Q: What is the target?

A: It is the FDX-ACB domain of the phenylalanine--tRNA ligase beta subunit from Mycoplasmoides gallisepticum.

Q: The binder is a 70-residue minibinder, and these are the sequences.

Target: DHYQEVTRDITFQLKNEVDFNSFINVINSFNKLSKWEIISIFDATNQIDTNKTYQPTKYTVRCYLKQGDKTYTTKEINQIFDELIDLMKTKQILI

Starting binder: NFLEEDDSNPYSPFSKEQRKEMYEELREKYGDSRAFREVKDIFEGAISGKFSIPRRVLKKLYRKVIEANQ

The two are predicted to dock like this:
């Protein structure tokens, strides 16, 4: 079509006691994404022996940037995703 | 049974109707379980279109709830 869609994948774990809906609300409030997709879920607890601490589920989401009036530079893209990660940490969502 | 369905294209998403059927089954059978509570938000978000999720990933979550309650 016109330009290849700009995406970035982020992999994260949620802090203890944070439900997934809190993540949904925060990421959907970030106005620079057009959409996002859960592309992977990894649950290491299936390999647990006795006496092991459970590991939180790892999620990978693919984030799609909104098409703007211009093509973003690599620096701008990195800044956008730094802003997203900082938001998540400020909201105490991510480990 | 969604675990036994023949997926000719395993990367295509479940339809909205299928996602709702999966969700309602899990809620009805296992709605009080911790395993269901851990995936509830994902199923509800997927049904309401808050994000996209491939068939394989949603099937994995569905399986997780069933297996945790055996």

Where is the site?

A: It spans a target helix carrying F20, N21, I24 and N28, a strand running from W36 to I41, and nearby residues including D19, D43 and Y59. The binder meets it with its second and third helices and the loop between them. All structures and binding changes here come from a prediction model, not from measurement.

Q: Each mutant is compared with the best design so far, the reference, which begins as the starting binder. What does F51N+S52A do?

A: Binder F51 rests against target I24, W36 and I38, while S52 touches E37 and pairs its backbone with W36 and I38. Computed binding goes down sharply, and the model cannot place the mutant reliably. Losing a large hydrophobic ring is a likely cause, though the substitutions are not separated.

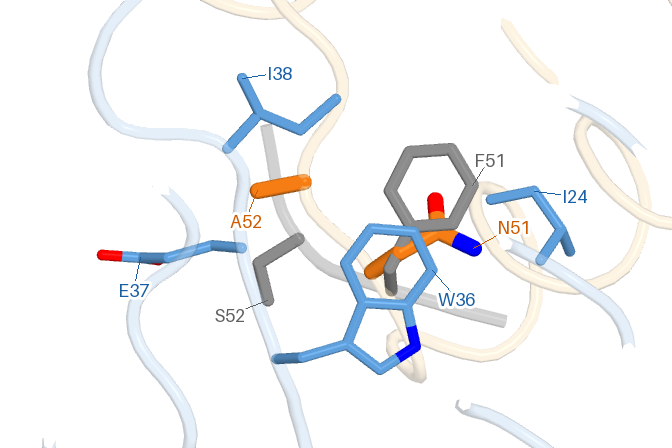
F51N+S52A near target I24, W36, E37 and I38, with old side chains gray, new ones orange and target residues blue. These views use one predicted model apiece and draw its polar contacts as dashes; a bond that most other predictions lack is treated as absent in the text.

Q: And S52R+V57P?

A: Binder S52 lies along the target strand, and V57, in the third helix, touches target I41. The pair is predicted to be harmless but no improvement, so the reference stays. R52 keeps the backbone pairing and adds a salt bridge to target E37, while P57 still meets I41. The pairing may matter more than the serine side chain.

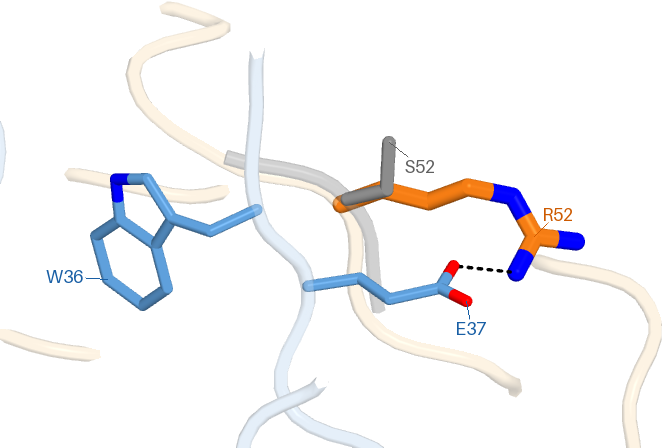
S52R beside target W36 and E37.

Q: What about V57A?

A: This trims the binder valine that contacts target I41. It is predicted to be very harmful, leaving no trustworthy pose. Alanine is probably too small to cover the isoleucine.

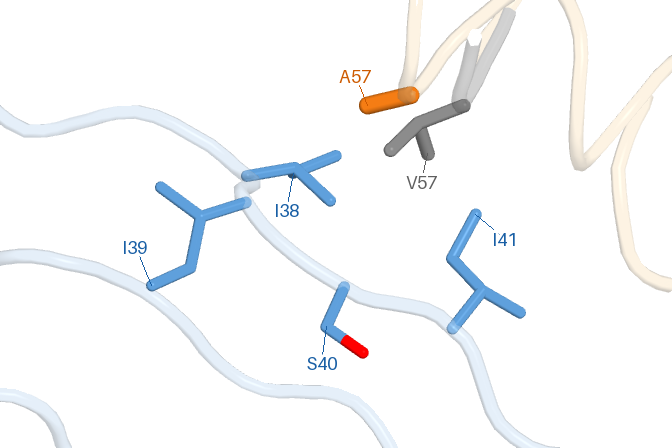
V57A beside target I38, I39, S40 and I41.

Q: How does K50G+L61V fare?

A: Binder K50 leans on target I24, and L61 on target I41. Computed binding drops steeply, and the docking becomes uncertain. Both substitutions remove nonpolar surface, and glycine may loosen the loop, so either could be responsible.

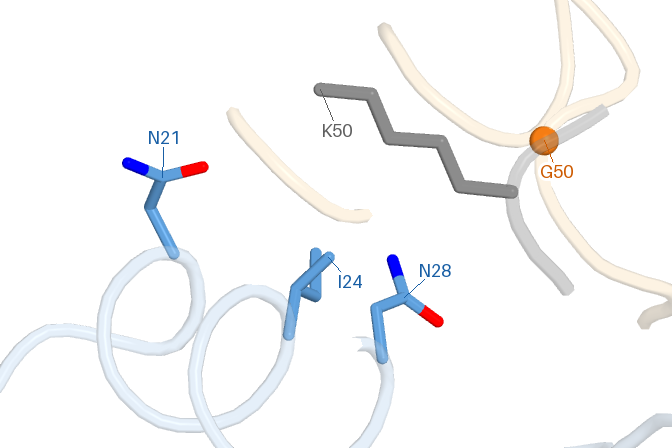
K50G near target N21, I24 and N28.

Q: What happens with I42W?

A: Binder I42, in the second helix, sits against target F20. Computed binding goes far down, with no convincing complex. Tryptophan is hydrophobic too, so its bulk or shape is the likely problem.

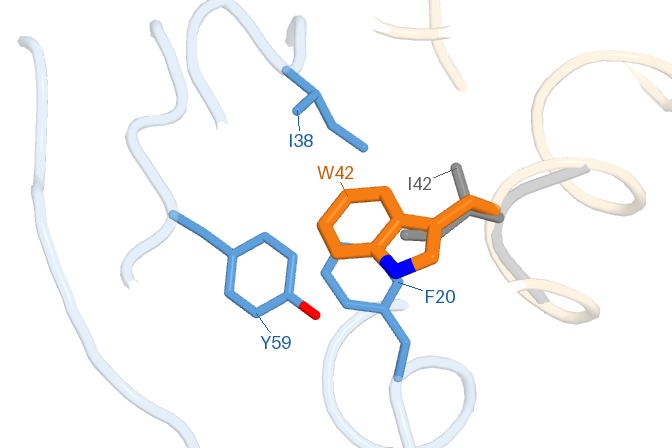
I42W laid onto the reference pose, with target F20, I38 and Y59.

Q: And K50E+K60I?

A: Binder K50 contacts target I24, and K60 hydrogen-bonds to the backbone of target I41. Together the substitutions are predicted to be strongly harmful. E50 trades I24 for a hydrogen bond to target N28, I60 rests on I41, and binder S52 loses its backbone pairing. The new contacts apparently cannot make up for a loop that has slipped along the strand or away from it.

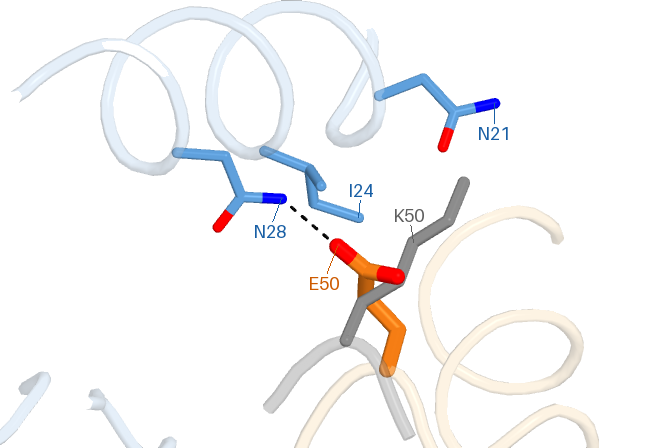
K50E near target N21, I24 and N28.

Q: What does F51L+S52V do?

A: Binder F51 spans target I24, W36 and I38, next to the backbone pairing of S52. Computed binding goes down clearly. L51 retains I24 and W36 but misses I38, V52 touches E37 without the pairing, and binder K50 leaves I24. Leucine may fill the patch only partly, though valine could share the blame.

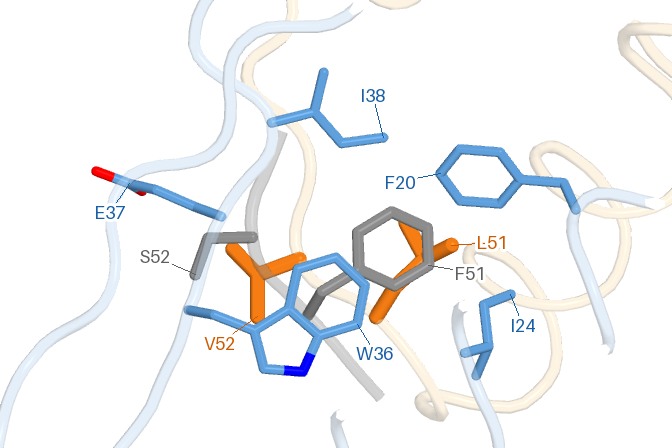
F51L+S52V with target F20, I24, W36, E37 and I38.

Q: How about I53V+L61F?

A: Binder I53 lies on target I38, and L61 on target I41. This mutant is predicted to be very harmful. V53 only grazes I38, and although F61 reaches both I41 and target Y59, binder V57 loses I41. The shorter side chain may leave a gap, or the ring may displace its neighbor.

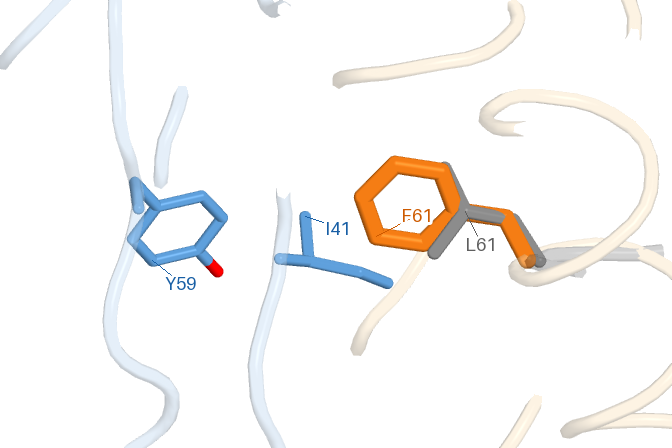
L61F beside target I41 and Y59.

Q: And I53L alone?

A: It replaces the binder isoleucine on target I38 with its isomer. Computed binding falls sharply, and no dependable pose emerges. Size and hydrophobicity hardly change, which suggests that the exact shape matters.

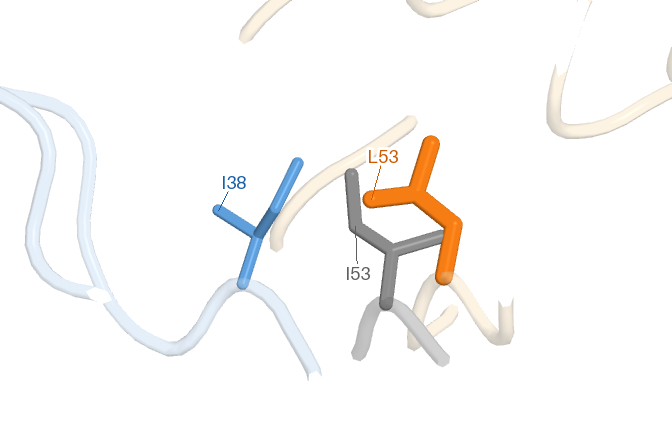
I53L beside target I38.

Q: What about I42Q?

A: Binder I42 is the nonpolar partner of target F20. The substitution is predicted to be severely harmful, with the binder's placement unresolved. A polar amide probably suits this surface poorly. Taken with I42W, this points to a need for a compact hydrophobic residue.

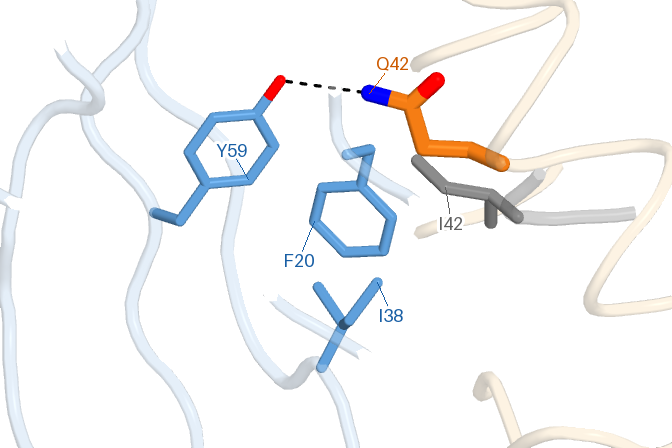
I42Q with target F20, I38 and Y59.

Q: What does Y11D+K29L do?

A: Neither binder Y11, in a loop, nor K29, in the first helix, touches the target consistently. Computed binding goes up clearly, and this mutant becomes the reference. The new residues make no lasting target contact either, so direct contacts do not explain the gain. An effect on the binder's own fold is possible, but neither substitution can be credited alone.

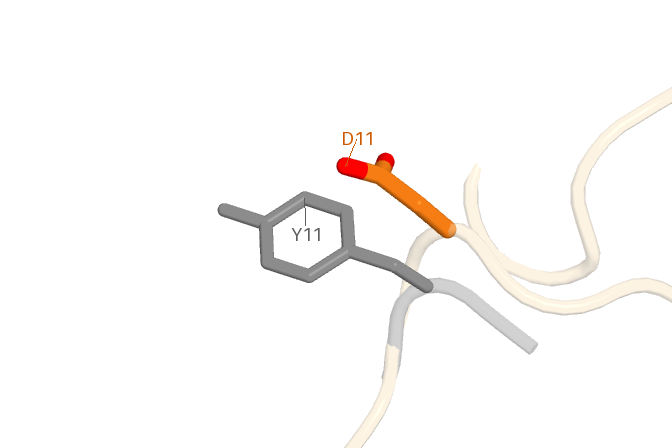
Y11D, with no target residue close enough to be drawn.

Q: On that reference, what does V57R do?

A: Binder V57 now contacts target I39 as well as I41. Arginine is predicted to be very harmful, and the model settles on no clear pose. A long, charged side chain probably fits badly against these isoleucines.

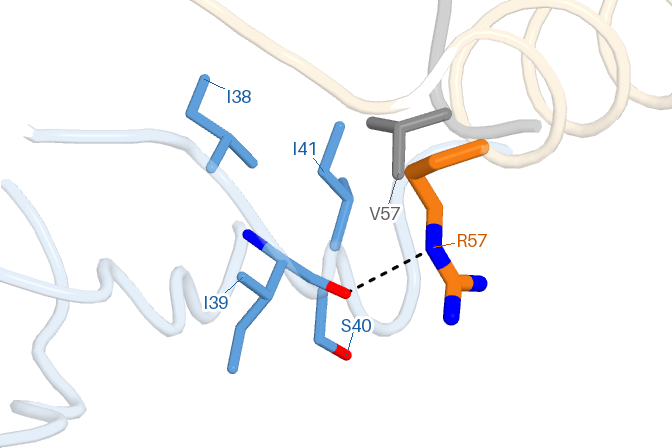
V57R beside target I38, I39, S40 and I41.

Q: And D41T+F51Y?

A: Binder D41 nestles against target F20 and N21, hydrogen-bonding to their backbones and to the N21 side chain, close to the negative D19. Binder F51 covers target I24, W36 and I38. Computed binding goes down steeply, and the arrangement becomes unreliable. Threonine may break those hydrogen bonds, or the tyrosine hydroxyl may be unwelcome in a nonpolar patch.

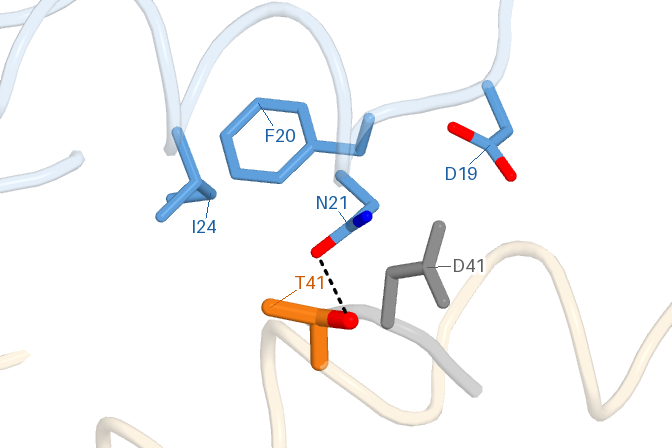
D41T near target D19, F20, N21 and I24.

Q: How does F51I+I53D fare?

A: Both binder residues touch target I38, and F51 also reaches I24 and W36. The combination is predicted to be highly harmful and yields no credible docking. It removes the ring and puts a charge against hydrophobic surface, either of which could account for the loss.

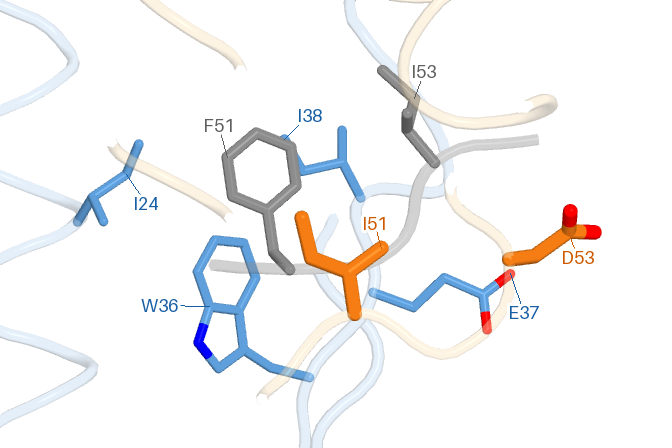
F51I+I53D with target I24, W36, E37 and I38.

Q: What about V57A on the current reference?

A: Here the binder valine covers target I39 and I41. Computed binding again goes far down. This time a pose is available: A57 only brushes I41, and binder S52 loses its backbone bond to target W36. The valine seems to help seat the neighboring loop as well.

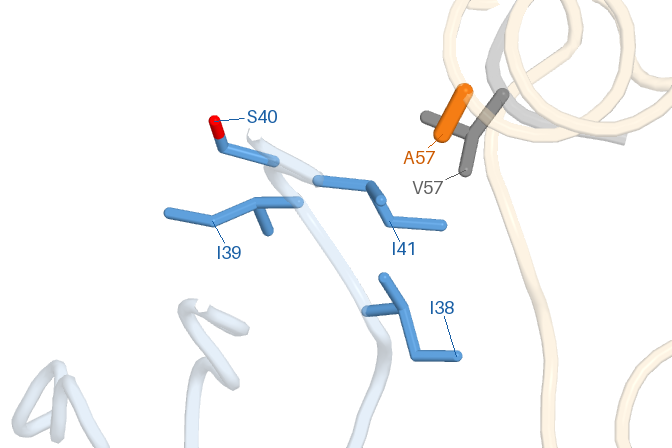
V57A with target I38, I39, S40 and I41.

Q: What happens with P54N?

A: Binder P54, in the interface loop, rests on target E37. Asparagine is predicted to be harmless, with no real gain, and is not kept. N54 skims target E37, I38 and I39, while binder V57 gains contact with target S40 and binder K60 lies against target I41. The proline ring appears dispensable.

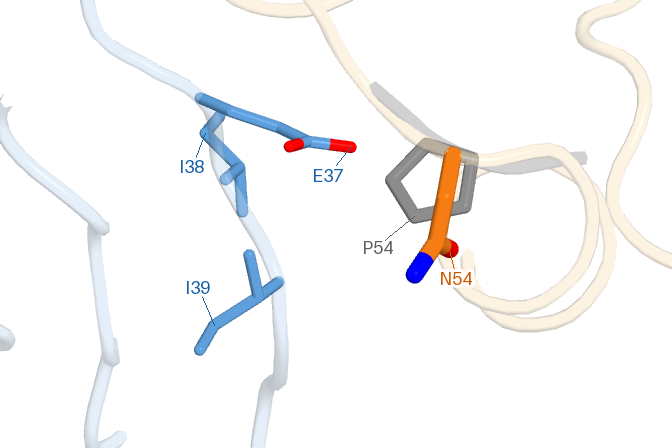
N54 from P54N, near target E37, I38 and I39.

Q: And P54R?

A: It replaces the same binder proline beside target E37. The substitution is predicted to be clearly helpful and joins Y11D+K29L in the reference. R54 forms a salt bridge with E37, makes a backbone hydrogen bond with target I38 and lies against I39, despite the positive target R62 nearby. Unlike proline, it has a backbone NH to donate. Asparagine has one too, so arginine's reach and charge probably make the difference.

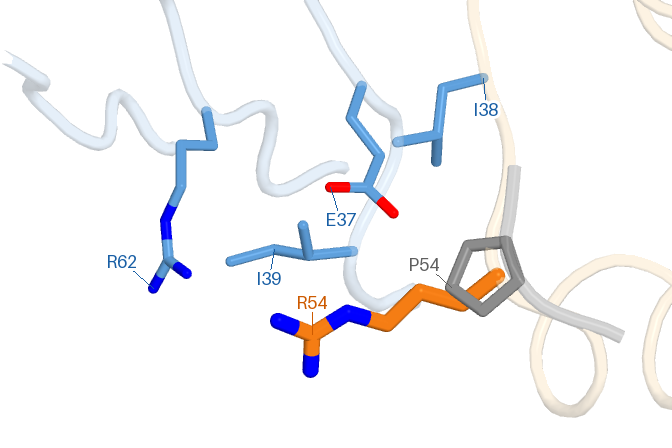
P54R with target E37, I38, I39 and R62.

Q: What does F51R+S52V do?

A: Binder F51 still covers target I24, W36 and I38, with S52 paired to the strand. Computed binding goes down heavily, and the model finds no pose it trusts. Charge on that hydrophobic patch is a plausible cause, although valine is also present in the earlier mutant F51L+S52V, which loses the pairing.

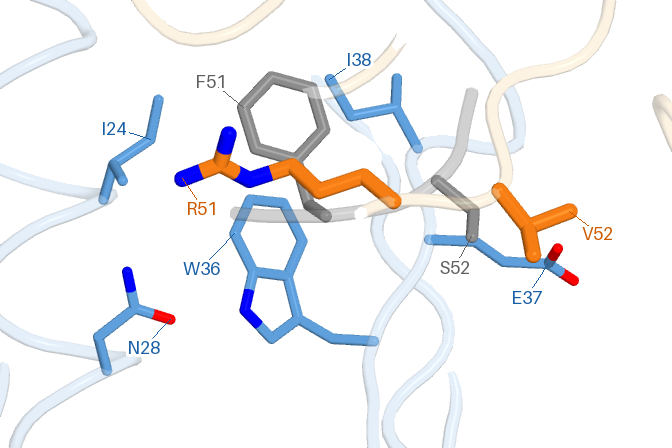
F51R+S52V with target I24, N28, W36, E37 and I38.

Q: And L61H+K64L?

A: Binder L61 contacts target I41, and K64 forms a salt bridge with target D43. The pair is predicted to be plainly harmful. H61 keeps I41 and hydrogen-bonds to D43, while L64 merely touches D43. The pose shifts, and binder D41 loses hydrogen bonds to target F20 and N21. The missing salt bridge may contribute, but so may the more polar histidine.

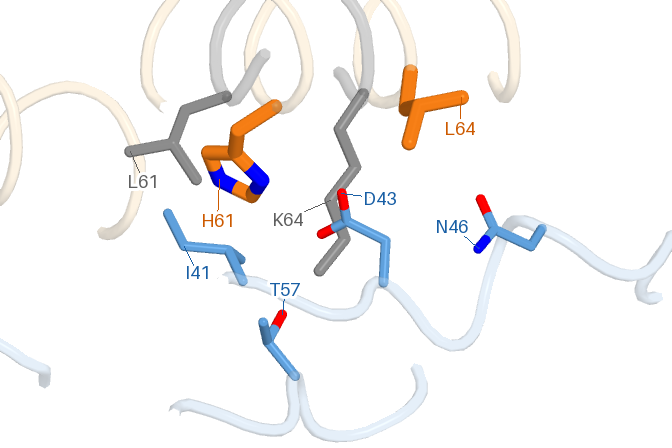
L61H+K64L with target I41, D43, N46 and T57, the old binder laid onto the new pose.

Q: Which design is best overall?

A: It is the one carrying Y11D+K29L+P54R. Its computed binding is far above that of the starting binder, and its modelled interface is confident.

Final binder: NFLEEDDSNPDSPFSKEQRKEMYEELRELYGDSRAFREVKDIFEGAISGKFSIRRRVLKKLYRKVIEANQ

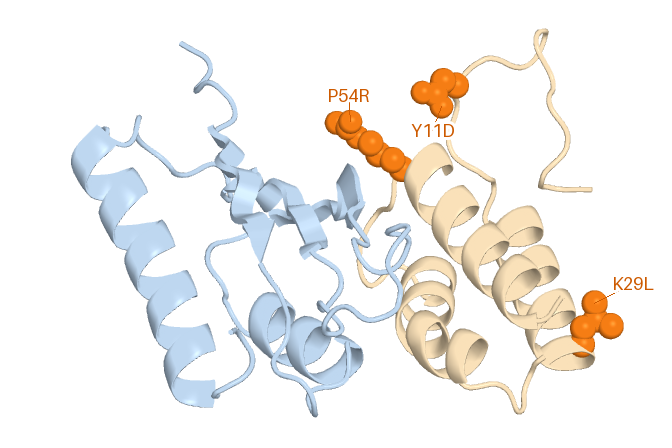
The whole final complex, with the target pale blue, the binder pale orange and side chains that differ from the start as orange spheres.

Q: What does this target want from a binder?

A: The predictions favor closely fitted hydrophobic side chains along its helix and strand. Binder I42 meets target F20 and Y59, binder F51 covers target I24, W36 and I38, binder I53 sits on target I38, and binder V57 and L61 share target I41. Single substitutions support keeping isoleucine at 42 and 53 and a compact nonpolar residue at 57. The case for F51 and L61 rests on combined substitutions.

They also favor a loop that pairs its backbone with the target strand through binder positions 52 and 54, with arginine at 54 reaching target E37. Around the edge, the best design keeps binder D41 hydrogen-bonded to target F20 and N21, K50 on target I24, K60 on target I41 and K64 paired with target D43, though none is tested alone. It also keeps binder D11 and L29, away from the interface.

The predictions argue against shrinking, enlarging or adding polar groups to the central hydrophobic residues, and against trading the backbone pairing for new side-chain contacts.